Client: The target is a protein adenylyltransferase from Methanomicrobiaceae.

Target sequence: MKQVDPTKAILTKEEVISILKKEMPYLKEHFNVSEIALFGSYARDEADIKSDIDILVTYSKTPGMISFMKLENYLTDLFGVKVDLVLKNALRPNIGKSVLNEAMYA

Starting nanobody, numbered sequentially along the chain: QVQLQESGGGLVQAGGSLRLSCAASGTTSTARYMGWYRQAPGKERELVAGILKTGTTIYADSVKSRFTISRDNAKNTVYLQMNSLKPEDTAVYYCAARFREGRGSAYWGQGTQVTVSS

Co-folded model of the target and the binder:
Amino acid sequence: MKQVDPTKAILTKEEVISILKKEMPYLKEHFNVSEIALFGSYARDEADIKSDIDILVTYSKTPGMISFMKLENYLTDLFGVKVDLVLKNALRPNIGKSVLNEAMYA
Amino acid sequence: QVQLQESGGGLVQAGGSLRLSCAASGTTSTARYMGWYRQAPGKERELVAGILKTGTTIYADSVKSRFTISRDNAKNTVYLQMNSLKPEDTAVYYCAARFREGRGSAYWGQGTQVTVSS
């Protein structure tokens, strides 16, 4: 019997997306989120146990800095994994292309 | 140190039921995520079901409507009620948990065998 690989992330990209979909009513109501997506190592199926969850967000109303930090902290607490939150409309042209190409929307 | 202990595995006939339990010890923190994973011989580990501290659940498509995950936050314990078991559910079932301690705090249990005979 093979042992589970303790170095791989315990949630796959599909599982992260499923959780985000279920959280969307709360995120929309309490954080003014209109769209949310996964990118980075989780979206590429390359995440290990130490990997951050990279999340791309669009707001229905532009957040202040405190509101943005509260959302990042909420998602970090929700998953128990550090979340790196990125505003979609703040993406630089060159970096933004690769992020948008790999993004998986909830 | 955090330890996870599974129980409730065994041999059962197809169509039968089992209830798995997994308790976390060695911490006063409530797990943010607890989940059940399974691995059959020669296969990759796969999610069976997961549950957040908030009660939000996820399920593998192959077990939806047959399995129910639940948790008792006060006991740091997760349960998996497995109904209508099929031979393809045969695997070692592992408990996993993540806690709020900084980055990368994840733990695995030793596993409990579930065998479903036809």

Consultant: Every structure and outcome here comes from computational prediction, and none has been measured.

Client: What happens with aspartate in place of the binder's Ser29, in CDR1?

Consultant: Predicted affinity rises. Neither serine nor aspartate makes a steady contact with the target, so the contacts don't explain the gain. This candidate becomes the baseline, the design that subsequent mutations are built on and compared with.

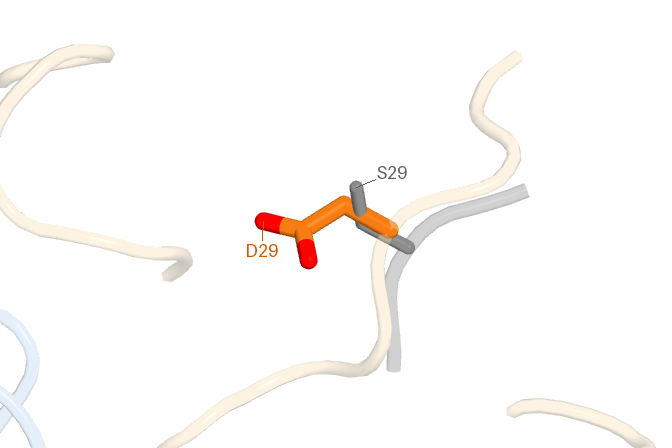
Aspartate in place of Ser29, with the old side chain gray and the new one orange; target residues, blue in these close-ups, are too distant to be drawn. Throughout, dashed lines are the polar contacts of just the one model drawn; the text counts only contacts that most of the models share.

Client: And lysine in place of Arg32, also in CDR1?

Consultant: That is predicted to destabilize the complex greatly. Arginine lies against the target's Asp77 and Gly80 and forms a salt bridge with Asp77. Lysine keeps the bridge and the Gly80 contact but fits less closely against Asp77, and new CDR3 contacts don't compensate. Arginine's broad, flat guanidinium group may offer something that charge alone cannot. Arg32 stays.

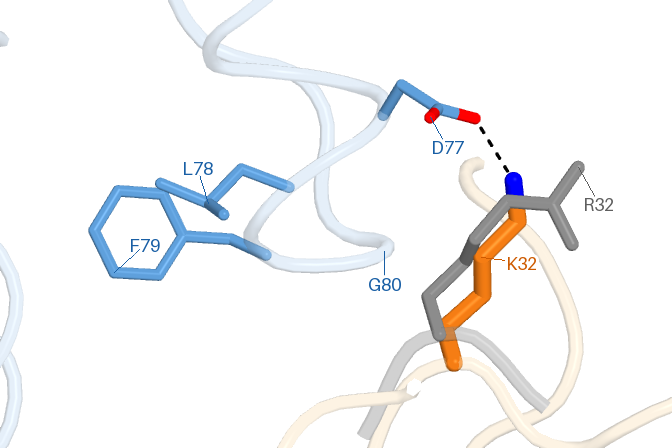
Lysine in place of Arg32, beside target residues Asp77, Leu78, Phe79 and Gly80.

Client: What about tyrosine in place of Arg98, in CDR3?

Consultant: Predicted affinity falls sharply. Arginine rests against the target's Ile10 and Val81 and hydrogen-bonds to the backbone at Ile49 and Gly80. With tyrosine, the binder has no reliably predicted position on the target. A rigid ring may fit poorly where a flexible chain reached between these loops. The baseline is unchanged.

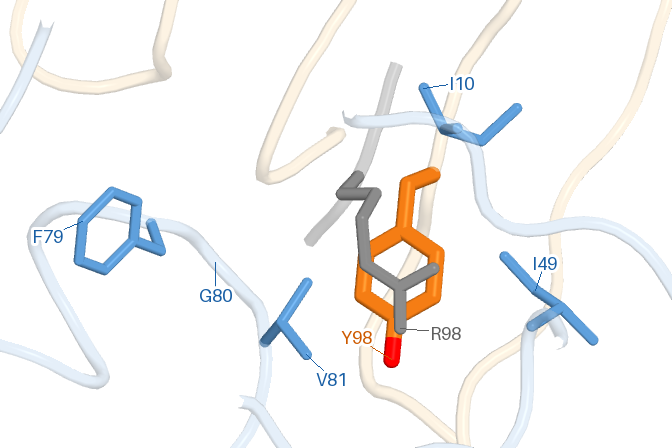
Tyrosine in place of Arg98, with target residues Ile10, Ile49, Gly80 and Val81.

Client: How does serine in place of Glu101, further along CDR3, fare?

Consultant: Predicted affinity holds about level. Glutamate touches the target's Thr76 and Lys82, while the shorter serine has no lasting partner. Those contacts seem to contribute little. With nothing gained, Glu101 remains.

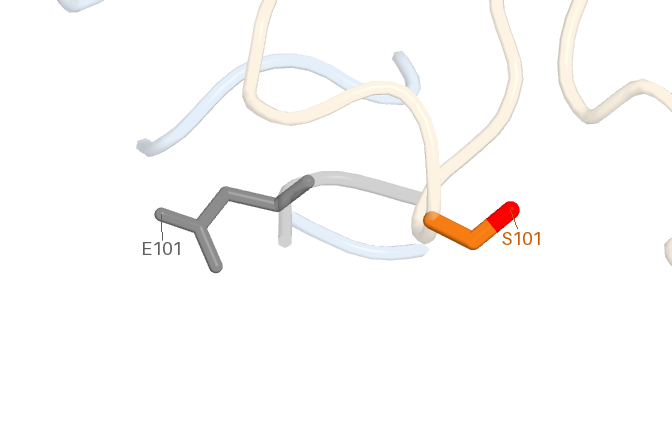
Serine in place of Glu101, with the old binder overlaid on the new pose and no target residue near enough to draw.

Client: Suppose we put tyrosine in place of Arg32.

Consultant: The candidate is predicted to destabilize the complex severely. The ring meets the target's Asp77, Phe79 and Gly80, but being neutral it cannot form the salt bridge. The binder's Glu101 also loses its contacts, and framework Trp108 leaves the target's Ile10. Covering this surface is apparently no substitute for arginine's pairing with Asp77, so we keep the baseline.

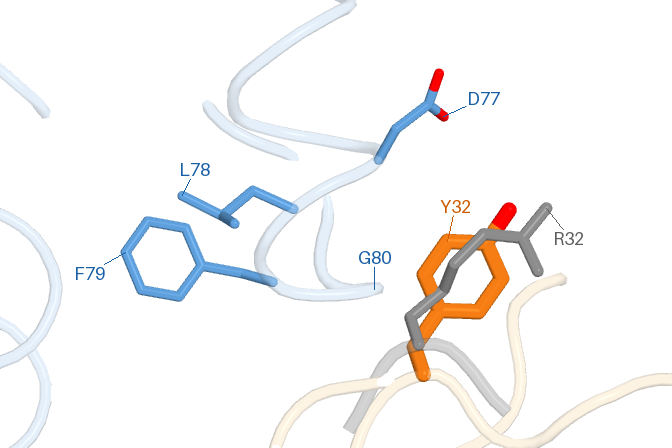
Tyrosine in place of Arg32, beside target residues Asp77, Leu78, Phe79 and Gly80.

Client: In CDR2, what does alanine in place of Thr56 do?

Consultant: Predicted affinity falls a long way. Threonine sits against Lys22 on a target helix and hydrogen-bonds to the neighboring Glu23. Alanine is smaller and has no hydroxyl, and its complex is too uncertain to read contacts from. Either the lost bulk or the lost bond could be responsible. Thr56 stays.

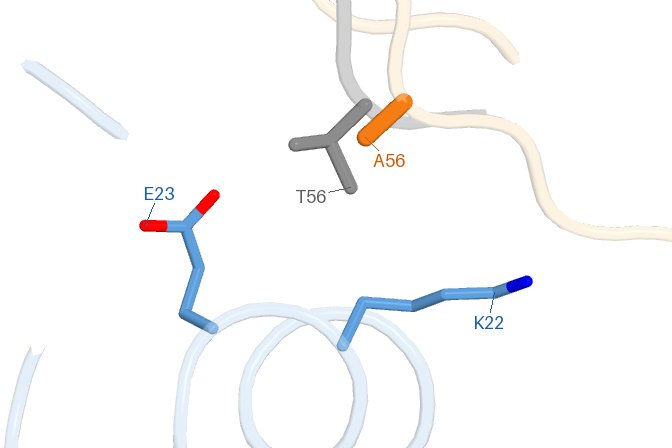
Alanine in place of Thr56, near target residues Lys22 and Glu23.

Client: And valine in place of Thr56?

Consultant: This too is predicted to destabilize the complex greatly, again without a dependable binding arrangement. Valine has nearly threonine's shape, with a methyl where the hydroxyl was. Together with alanine, it points to the hydrogen bond with the target's Glu23 as the important feature. We keep threonine.

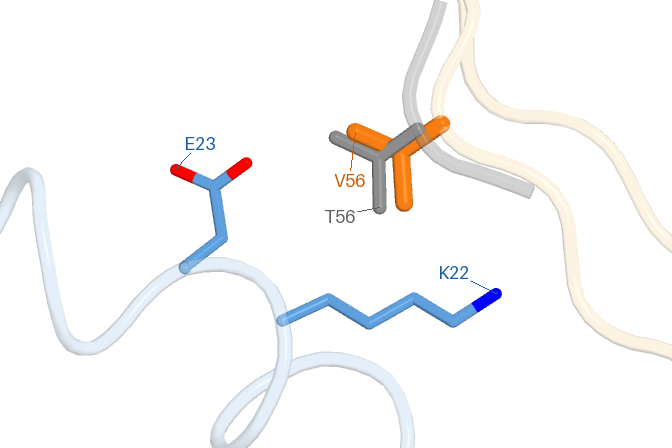
Valine in place of Thr56, near target residues Lys22 and Glu23.

Client: What comes of phenylalanine in place of Arg98?

Consultant: A steep fall in predicted affinity. As with tyrosine, the binder cannot be placed with confidence. Phenylalanine has no side-chain donor for the target backbone that arginine reached, and the shared outcome suggests that a bulky aromatic ring is unwelcome here, with or without a hydroxyl. The baseline stands.

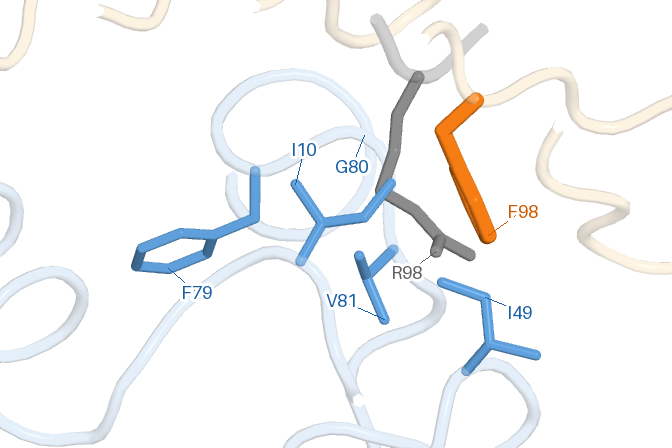
Phenylalanine in place of Arg98, with target residues Ile10, Ile49, Gly80 and Val81.

Client: How about valine in place of Leu52, in CDR2?

Consultant: It is predicted to stabilize the complex greatly. Both side chains touch the target's hydrophobic Ile19 and Leu78, so the visible differences lie elsewhere. The binder's Tyr33 now reaches Ile19, Thr54 hydrogen-bonds to Glu23, and Ala96 meets Ile10, although Glu101 loses its contacts. The shorter side chain may let its neighbors settle closer to the target. Val52 joins Asp29 in the baseline.

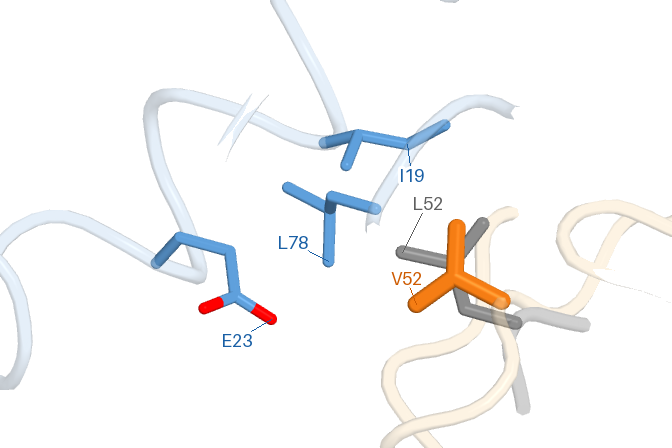
Valine in place of Leu52, with target residues Ile19, Glu23 and Leu78.

Client: What if we combine tyrosine in place of Ile58, in CDR2, with tyrosine in place of Arg103, in CDR3?

Consultant: Predicted affinity falls heavily. Isoleucine lies along the target helix at Glu15, Ser18 and Ile19, whereas Tyr58 trades Ile19 for Glu14. Arg103 only grazed the target's Asp52 and Lys82, and Tyr103 leans on Lys82. Meanwhile, the binder's Tyr33 shifts from Ile19 to Glu15, and Arg100 loses its hold on Asn73 and Asp77. Uncovering the hydrophobic Ile19 is a plausible cost, but the mutations' effects can't be separated. Neither is kept.

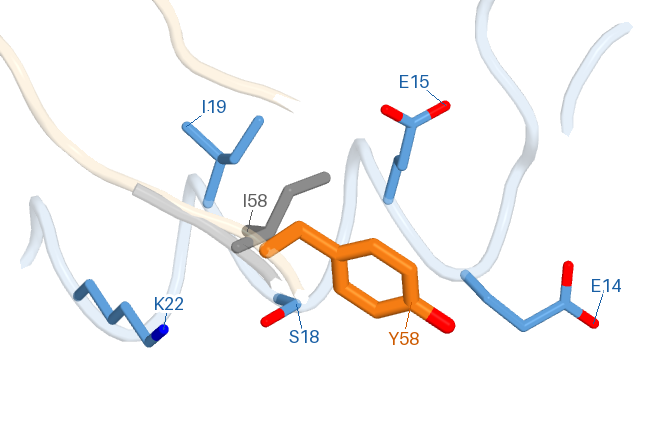
Tyrosine in place of Ile58, with target residues Glu14, Glu15, Ser18 and Ile19.

Client: And isoleucine in place of Val52, together with serine in place of Ala106 in CDR3?

Consultant: The pair is predicted to destabilize the complex greatly. Ile52 touches the target's Ile19 and Leu78 just as valine does. Ser106 retains alanine's contact with Ile10 but loses Ile49, and the binder's Arg98 loses its bond to the Ile49 backbone. Extra bulk at 52, a polar group beside the target's isoleucines, or both could be the cause. Val52 and Ala106 remain.

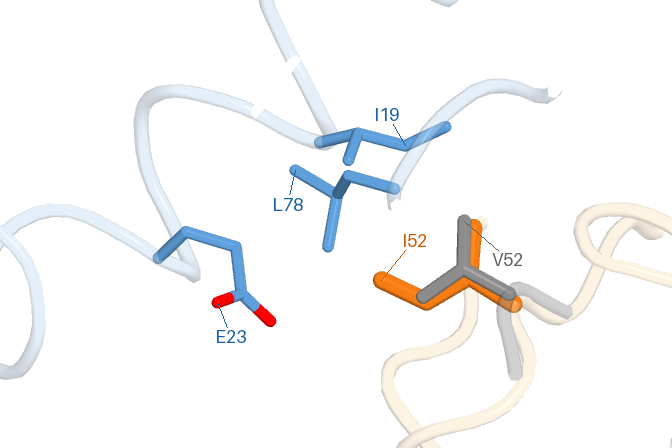
Isoleucine in place of Val52, with target residues Ile19, Glu23 and Leu78.

Client: What does lysine in place of Arg32 do now that the baseline carries Val52?

Consultant: Predicted affinity falls. This time lysine preserves arginine's contacts with the target's Asp77 and Gly80, salt bridge included. However, the binder's Arg100 comes away from Asn73, Thr76 and Asp77, while Glu101 picks up Val81 and Lys82. Arginine's shape at 32 may influence how CDR3 sits nearby. We keep it.

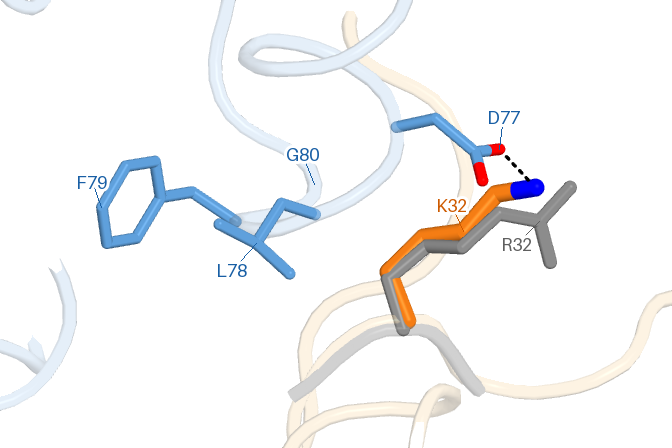
Lysine in place of Arg32 in the Val52 design, beside target residues Asp77, Leu78, Phe79 and Gly80.

Client: What about glutamate in place of Arg103?

Consultant: Predicted affinity is essentially unchanged. Arginine only brushes the target's Asp52 and Lys82, and glutamate makes no persistent contact. Tolerance of a charge reversal suggests that this position matters little in this baseline, which stays as it is.

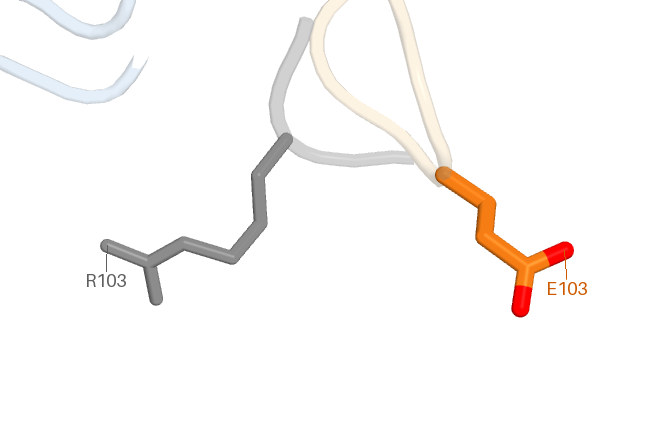
Glutamate in place of Arg103, with the old binder overlaid on the new pose and no target residue near enough to draw.

Client: And proline in place of Ile58?

Consultant: Predicted affinity falls steeply, and no trustworthy model of the complex emerges. Proline probably cannot cover the target's Glu15, Ser18 and Ile19 as isoleucine does. It also constrains the backbone and removes an amide hydrogen, which could distort the edge of CDR2. Ile58 stays.

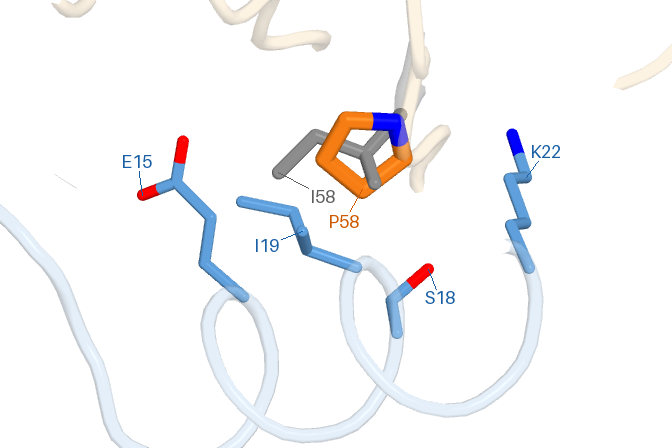
Proline in place of Ile58, with target residues Glu15, Ser18, Ile19 and Lys22.

Client: How does arginine in place of Thr54, in CDR2, fare alongside asparagine in place of Arg98?

Consultant: Together they are predicted to stabilize the complex. Threonine hydrogen-bonded to the target's Glu23. The longer, charged Arg54 forms a salt bridge there, lies against Tyr26 and Tyr74, and hydrogen-bonds to Tyr74. Asn98 gives up arginine's backbone bonds to Ile49 and Gly80 and its Val81 contact, but still touches Gly80 and bonds to the Phe79 backbone.

Elsewhere, the binder's Tyr33 gains Phe79 and Tyr37 gains contact with Glu15, while Tyr37 loses its bond to the Ile10 backbone and Ala106 leaves Ile49. Neither mutation can be credited alone, though arginine evidently isn't essential at 98. Both enter the baseline.

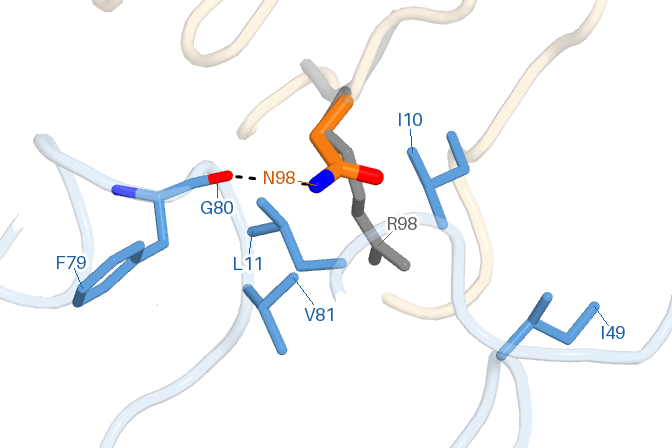
Asparagine in place of Arg98, with target residues Ile10, Ile49, Phe79, Gly80 and Val81.

Client: What happens with lysine in place of Arg32 plus isoleucine in place of Asn98?

Consultant: Predicted affinity falls. Lys32 keeps the salt bridge to the target's Asp77. Ile98 nestles against Ile10, Leu11, Gly80 and Val81 but cannot make asparagine's hydrogen bond to Phe79. The binder's Tyr33 also loses Phe79, Arg54 shifts its packing from Tyr74 toward Glu23 and Leu78, and Arg100 loses its bond to Asn73. Lysine alone was unfavorable in earlier baselines, so isoleucine's own effect is uncertain. Neither is kept.

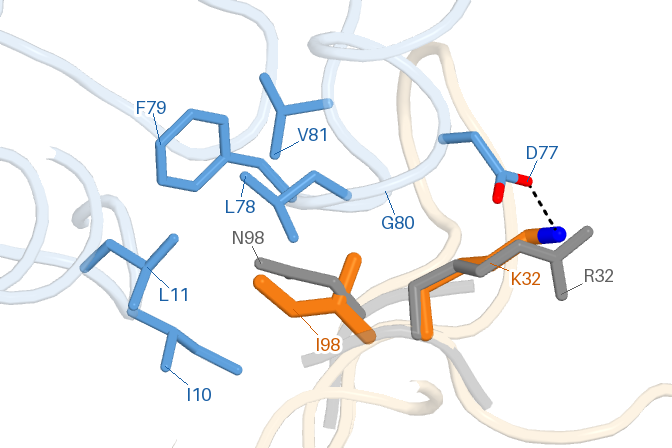
Isoleucine in place of Asn98 and lysine in place of Arg32, with target residues Ile10, Leu11, Asp77, Phe79, Gly80 and Val81.

Client: Which design comes out best overall?

Consultant: The one carrying Asp29, Val52, Arg54 and Asn98. Its predicted affinity is far above the starting nanobody's, and its interface is modelled with confidence.

Final sequence: QVQLQESGGGLVQAGGSLRLSCAASGTTDTARYMGWYRQAPGKERELVAGIVKRGTTIYADSVKSRFTISRDNAKNTVYLQMNSLKPEDTAVYYCAANFREGRGSAYWGQGTQVTVSS

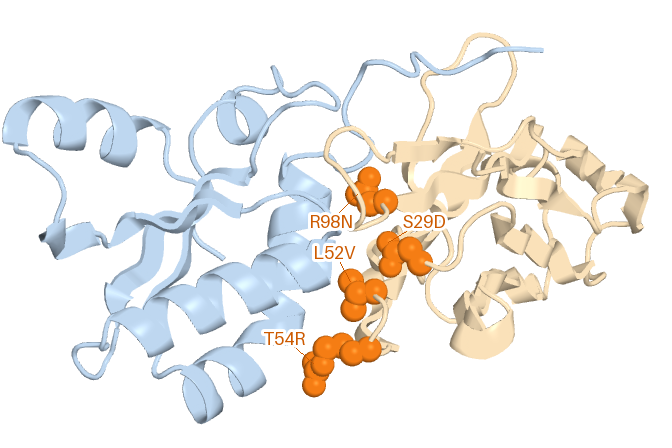
The whole final complex, with the target pale blue, the binder pale orange and the side chains that differ from the start as orange spheres.

Client: So what does this target want from a binder?

Consultant: The predictions favor compact hydrophobic side chains over the target's Ile19 and Leu78, with well-placed polar partners around them. On the binder, that means valine at 52 and isoleucine at 58, arginine at 32 for the target's Asp77, and threonine's hydroxyl at 56 for Glu23. Arginine at 54, reaching Glu23 and Tyr74, is favored as a pair with asparagine at 98, which bonds to the target backbone.

In the final model, the binder's Tyr33, Tyr37, Ala96, Ala106 and Trp108 gather around the target's Ile10, and Arg100 also pairs with Asp77. Binder positions 101 and 103 seem more tolerant, although Arg103 ends up in a salt bridge with the target's Asp52.

The predictions argue against lysine or tyrosine at 32, aromatic rings at 98, losing the hydroxyl at 56 and proline at 58. Tyrosines at 58 and 103, and isoleucine at 52 with serine at 106, are disfavored as pairs.